The binder covered a largely hydrophobic surface on a phage tail assembly protein from Sutterella, formed by a long loop and the helices beside it. All structures and effects on binding described here came from computation rather than experiment.

Target sequence: MIYALTTPIEIAGKEVTELDLKEERLDTKLIKRLGFPFTVGADLTPAPRPSVCADYITRLAAISPSEVEKLSPRDFMAICWALISFFGEQAGSTSQD

Starting minibinder, 63 residues: ERANLRLLMPIVSYLKSILRGFGPEEIDDFESMLKEIYAGIKSKDLKRLIEESLADIDEVRAQ

The binder's first helix lay across target residues Phe38, Pro46, Ile84 and Phe87, while its second followed the target loop around Phe36 and Val40. Each mutant was built on the current lead, initially this starting design, and compared with it.

## Mutant 1: D29Y

The D29Y mutant seemed, in the prediction, to bind less strongly than the starting design. Asp29, in the binder's second helix, had rested against target Phe36. Tyrosine can pair well with another aromatic ring, but this mutant could not be placed reliably, so the cause remained unclear. Asp29 stayed.

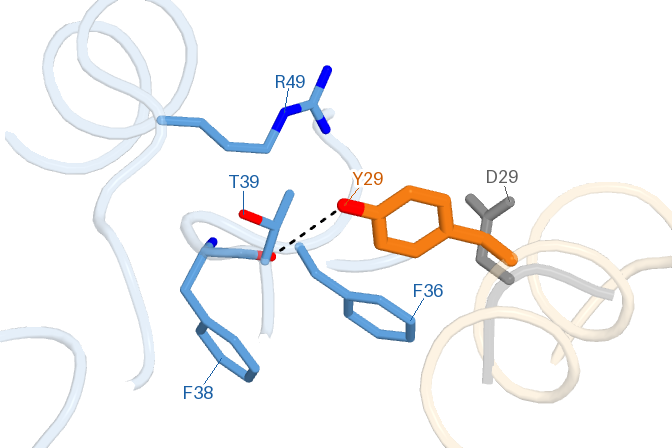
D29Y near target Phe36, Phe38, Thr39 and Arg49, with the old side chain gray, the new one orange and target residues blue. Each close-up shows one of several predicted models, with close polar atoms joined by dashes; a bond that most other predictions lack is treated as absent in the text.

## Mutant 2: P10G

Our model suggested that P10G enhanced recognition of the target. Pro10, in the first helix, had sat against target Gly88, whereas glycine only grazed Phe87, Gly88 and Ala91. Binder Ile11 gained contact with target Pro46, and binder Tyr14 lost target Ala91. Proline lacks the amide hydrogen needed for helical hydrogen bonding, so its removal may have let the helix settle better. This became the current lead.

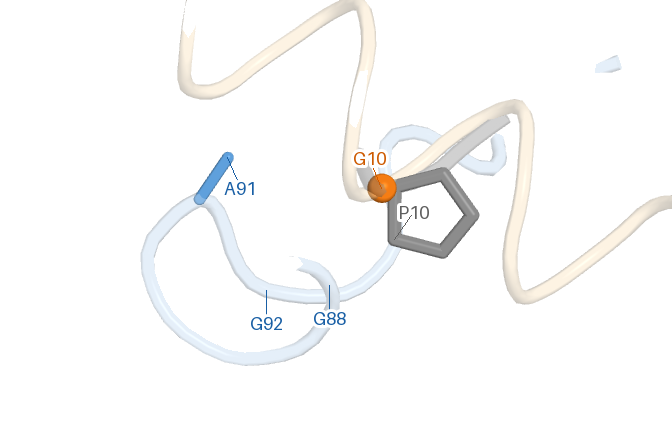
P10G beside target Gly88, Ala91 and Gly92.

## Mutant 3: I11L

Following I11L, the target was predicted to be bound worse than by the current lead. Ile11, in the first helix, had nestled among target Phe38, Pro46 and Phe87. No dependable structure emerged with leucine, which is equally large but branches farther from the backbone, so shape probably mattered here. Ile11 was retained.

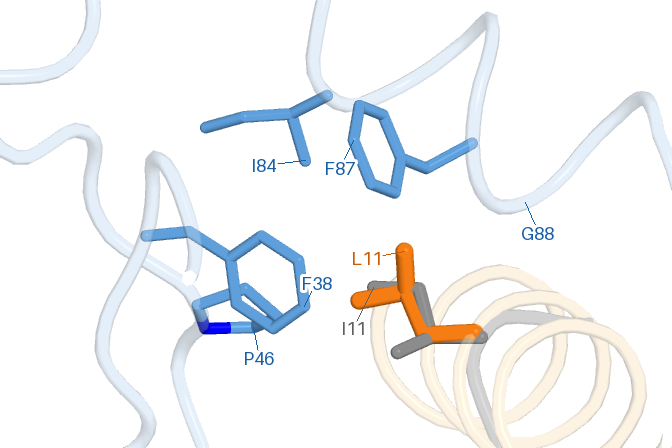
I11L among target Phe38, Pro46, Ile84, Phe87 and Gly88.

## Mutant 4: M9L and F30L

With M9L and F30L together, modelled binding appeared weaker than the current lead's. Position 9 in the first helix made no lasting target contact with either side chain, and position 30 in the second touched target Phe36 both before and after. Losing an aromatic partner for that ring was a plausible cause, but neither replacement was tested alone. Both were dropped.

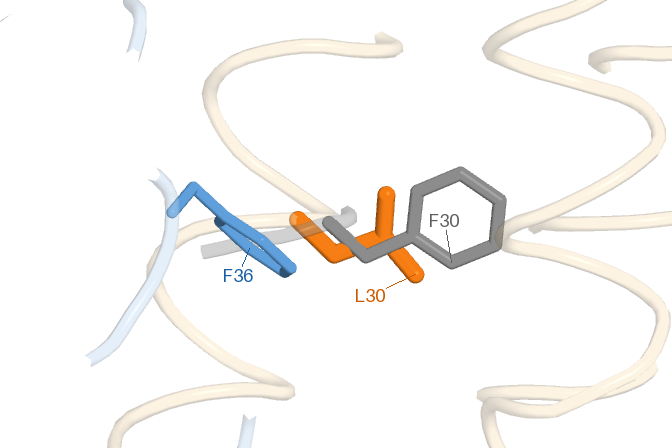
F30L next to target Phe36.

## Mutant 5: D45M

The model indicated that D45M had little effect on recognition. Neither aspartate nor methionine at this third-helix position engaged the target consistently, which probably explained why exchanging a charge for a hydrophobic group mattered so little. The current lead was unchanged.

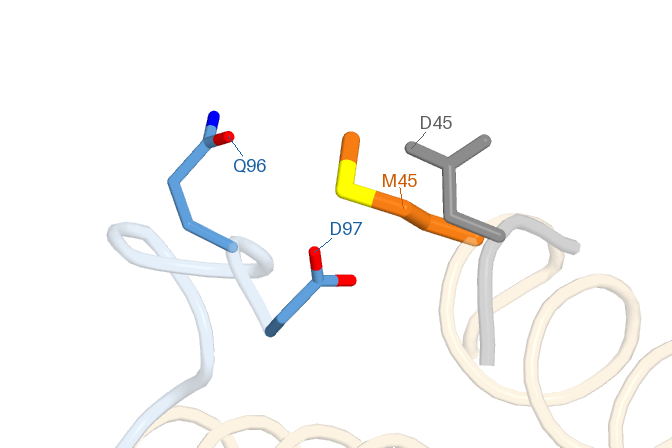
D45M shown with target Gln96 and Asp97.

## Mutant 6: L15V

After L15V, the target was expected to be held less well than by the current lead. Leu15, in the first helix, had bridged target Phe36 and Phe87. The mutant's placement was uncertain, but valine is shorter and less comfortable in a helix, and may have fitted poorly between the rings. Leu15 was kept.

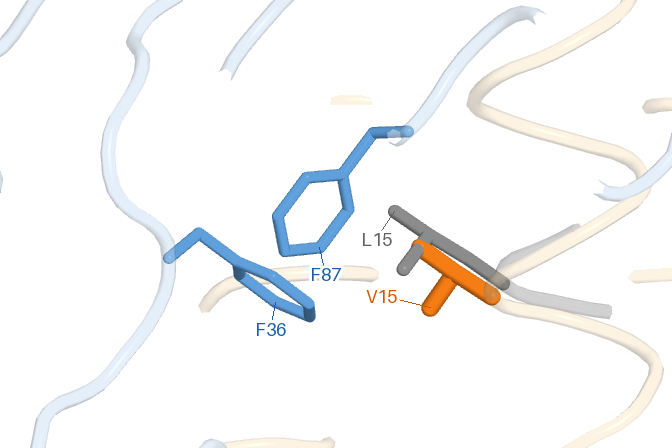
L15V with target Phe36 and Phe87.

## Mutant 7: I11A

The I11A mutant seemed, by computation, to bind far less strongly than the current lead, and was discarded. It gave no trustworthy arrangement, but a methyl group could hardly fill the space isoleucine had occupied among target Phe38, Pro46 and Phe87. Together with I11L, this suggested a need for both bulk and a particular shape.

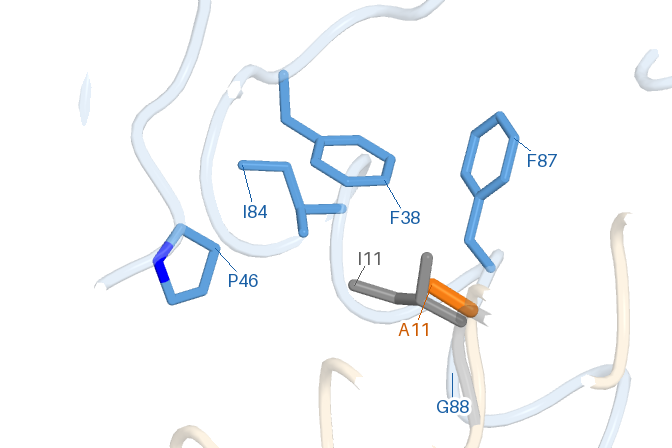
I11A among target Phe38, Pro46, Ile84, Phe87 and Gly88.

## Mutant 8: L15Y and E26D

Our model suggested that L15Y with E26D severely hindered recognition. Binder Leu15 had contacted target Phe36 and Phe87, and Glu26 in the second helix had leaned on target Ile31 and Lys32. Neither new residue could be located with confidence. A bulky, polar-tipped tyrosine might have crowded the rings, or the shorter aspartate might have lost reach. The effects could not be separated, and neither replacement was kept.

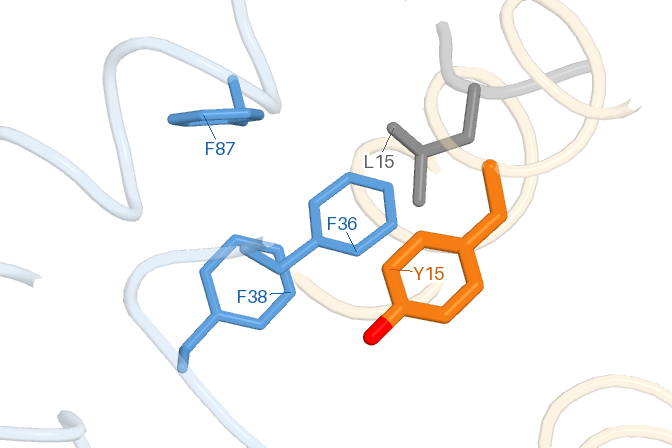
L15Y with target Phe36, Phe38 and Phe87.

## Mutant 9: F22Q and D45L

Following F22Q and D45L, predicted binding was far worse than for the current lead. Phe22, in the loop joining the binder's first two helices, had lain against target Phe36, while binder Asp45 had no regular partner on the target. Putting polar glutamine beside a hydrophobic patch was the likelier cause, though no reliable structure supported this. The pair was set aside.

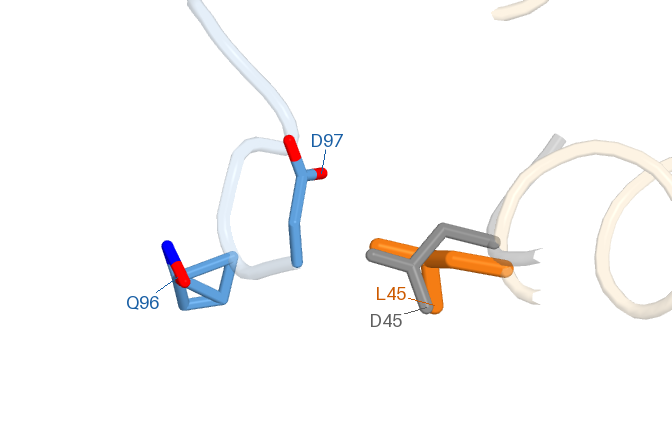
D45L with target Gln96 and Asp97, the mutant laid onto the earlier design's pose.

## Mutant 10: N4Y

The N4Y mutant appeared in the model to bind less strongly than the current lead. Asn4, early in the first helix, had hydrogen-bonded to target Thr45, whereas tyrosine simply rested on Thr45 and Pro46. Binder Ile37 gained target Leu44, but binder Leu8 lost it, and binder Ile11 lost target Pro46. The ring apparently did not repay the lost bond and disturbed packing, and it was not adopted.

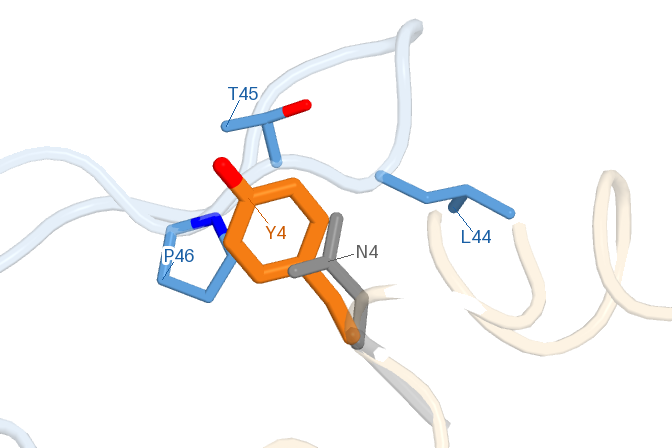
N4Y beside target Leu44, Thr45 and Pro46.

## Mutant 11: D45L

The calculations suggested that D45L alone left recognition about the same, and Asp45 remained. Like aspartate and methionine, leucine formed no persistent target contact here. This pointed to F22Q as the source of the large loss in mutant 9.

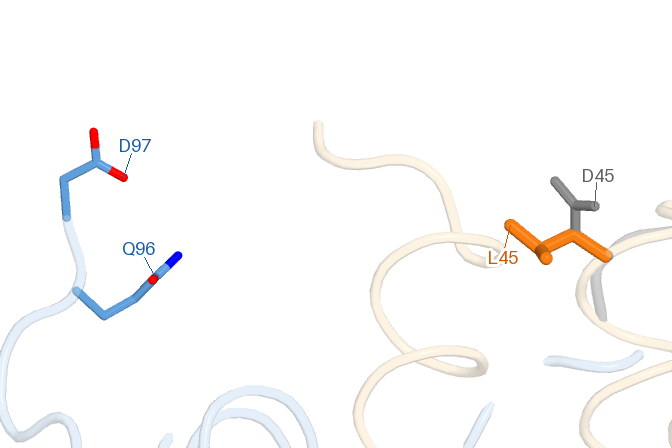
D45L shown with target Gln96 and Asp97.

## Mutant 12: Y14A

After Y14A, the target was predicted to be bound far worse than by the current lead. Tyr14, in the first helix, had covered target Phe87 and Gln90, a mixed surface suited to an aromatic ring with a polar tip. Alanine presumably left it uncovered, although the mutant's binding geometry was unresolved. Tyr14 stayed.

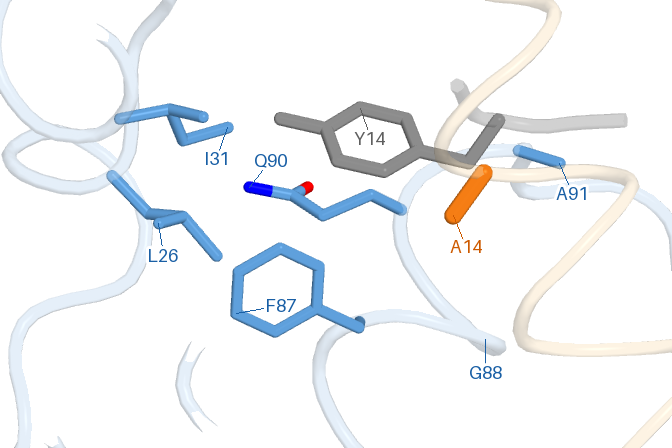
Y14A with target Leu26, Ile31, Phe87, Gly88, Gln90 and Ala91.

## Mutant 13: E36V

The E36V mutant seemed, as modelled, to bind more strongly than the current lead. Glu36, in the second helix, had only brushed target Val40, Gly41, Ala42 and Leu44. Valine settled against target Gly41, and binder Tyr14 regained target Ala91. A compact nonpolar group probably suited the exposed glycine backbone better than a flexible, charged one. E36V was carried forward.

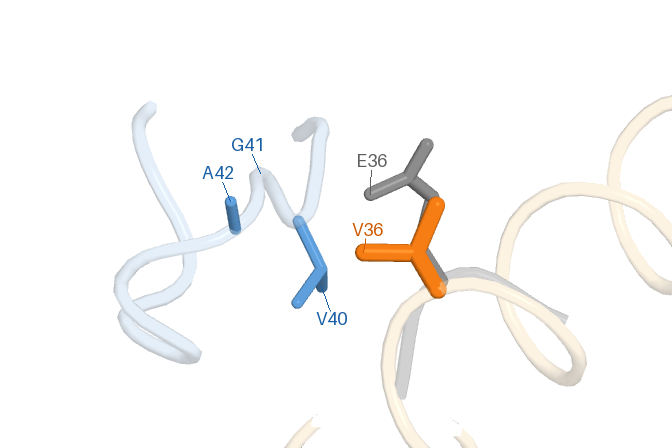
E36V beside target Val40, Gly41 and Ala42.

## Mutant 14: F22L

Our model suggested that F22L improved recognition. The binder's loop phenylalanine had pressed on target Phe36, while leucine made only glancing contact with target Ile31, Lys32 and Phe36. Binder Glu26, however, now reached that ring. Leucine may have kept the site hydrophobic while making room for its neighbour. This mutant became the current lead.

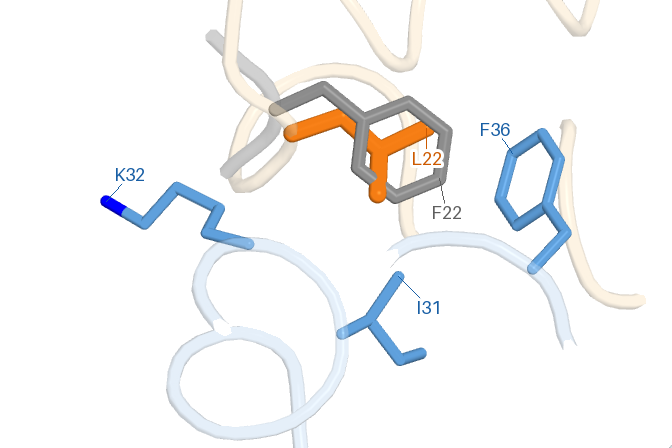
F22L near target Ile31, Lys32 and Phe36.

## Mutant 15: L22A

Following L22A, expected binding fell far below that of the current lead. Alanine maintained none of leucine's light contacts with target Ile31, Lys32 and Phe36. Those alone hardly explained so large a loss, so hydrophobic bulk may also have supported the binder's loop, consistent with the glutamine result. Leu22 was retained.

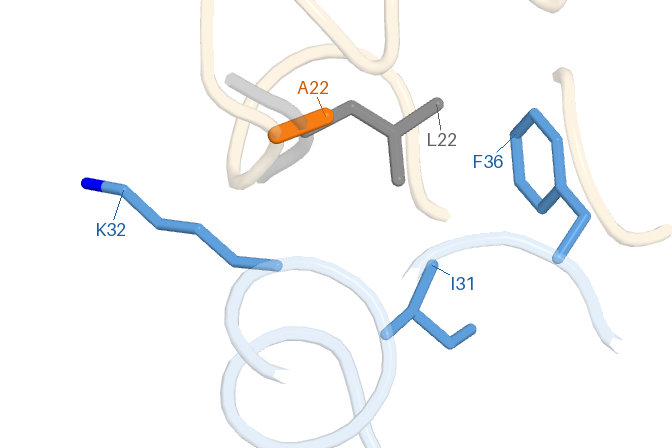
L22A near target Ile31, Lys32 and Phe36.

## Mutant 16: G40N

The G40N mutant appeared, in the prediction, to bind about as strongly as the current lead. Gly40, ending the second helix, had skimmed target Leu44, and asparagine lay against both Ala42 and Leu44. Binder Tyr14 and Ile37 gained target Ile31 and Leu44, respectively. However, binder Asn4 lost its hydrogen bond to the target's Leu44 backbone, and binder Ile11 lost target Pro46. The changes seemingly cancelled, and Gly40 stayed.

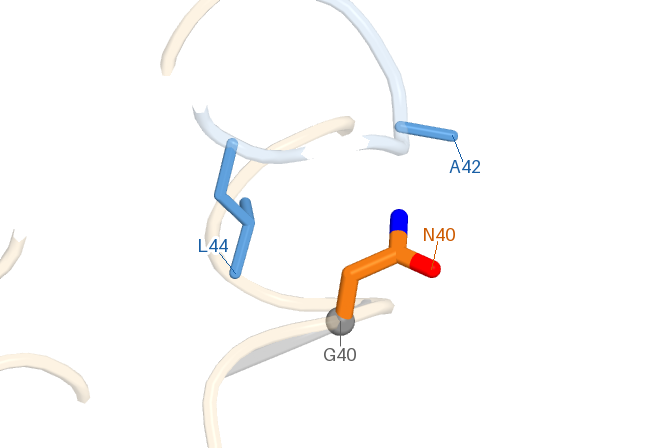
G40N beside target Ala42 and Leu44.

## Mutant 17: E1S and N4R

The model indicated that E1S with N4R enhanced recognition. The binder's first residue had no stable target contact before or after. Binder Asn4 had hydrogen-bonded to target Thr45 and the Leu44 backbone, whereas arginine bonded to the Asp43 backbone and lay along Leu44. Its long stem and hydrogen-donating tip could provide packing and bonding together, though a contribution from E1S could not be excluded. Both were kept.

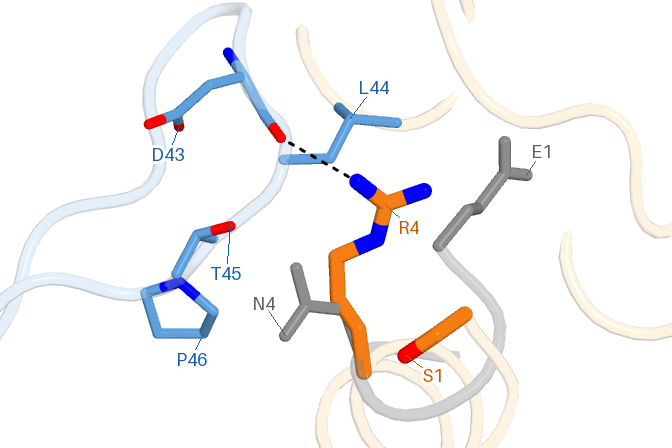
N4R, made together with E1S, near target Asp43, Leu44, Thr45 and Pro46.

## What the predictions favored

Mutant 17 was the best design overall. It carried E1S, N4R, P10G, F22L and E36V, and its predicted binding was far better than the starting design's.

Final sequence: SRARLRLLMGIVSYLKSILRGLGPEEIDDFESMLKVIYAGIKSKDLKRLIEESLADIDEVRAQ

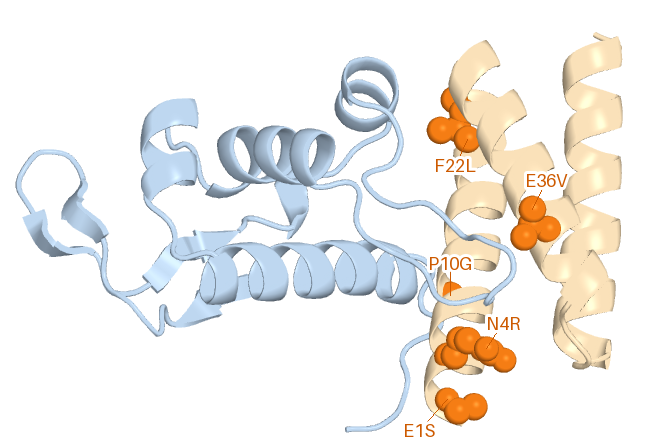
The final complex, with the target pale blue, the binder pale orange and side chains that differ from the start as orange spheres.

The predictions favored a closely fitted first helix, with binder Ile11, Tyr14 and Leu15 covering the patch around target Phe36, Phe38, Pro46 and Phe87. Alanine at binder position 11 or 14 was very costly, and even the conservative I11L and L15V lost ground. Glycine was preferred to proline at 10, and position 4 did best with a side chain that hydrogen-bonded to the target loop.

Elsewhere on the binder, the predictions favored a medium hydrophobic residue at 22, compact valine at 36 and, less certainly, an aromatic ring at 30. Binder Leu7, Leu8, Met33 and Ile37 added nonpolar contacts but were never varied, and the replacements at 40 and 45 made little difference. The changes to avoid were tyrosine at 4 or 29, a tiny or probably a polar residue at 22, and trimming the first-helix side chains that met the target's aromatic rings.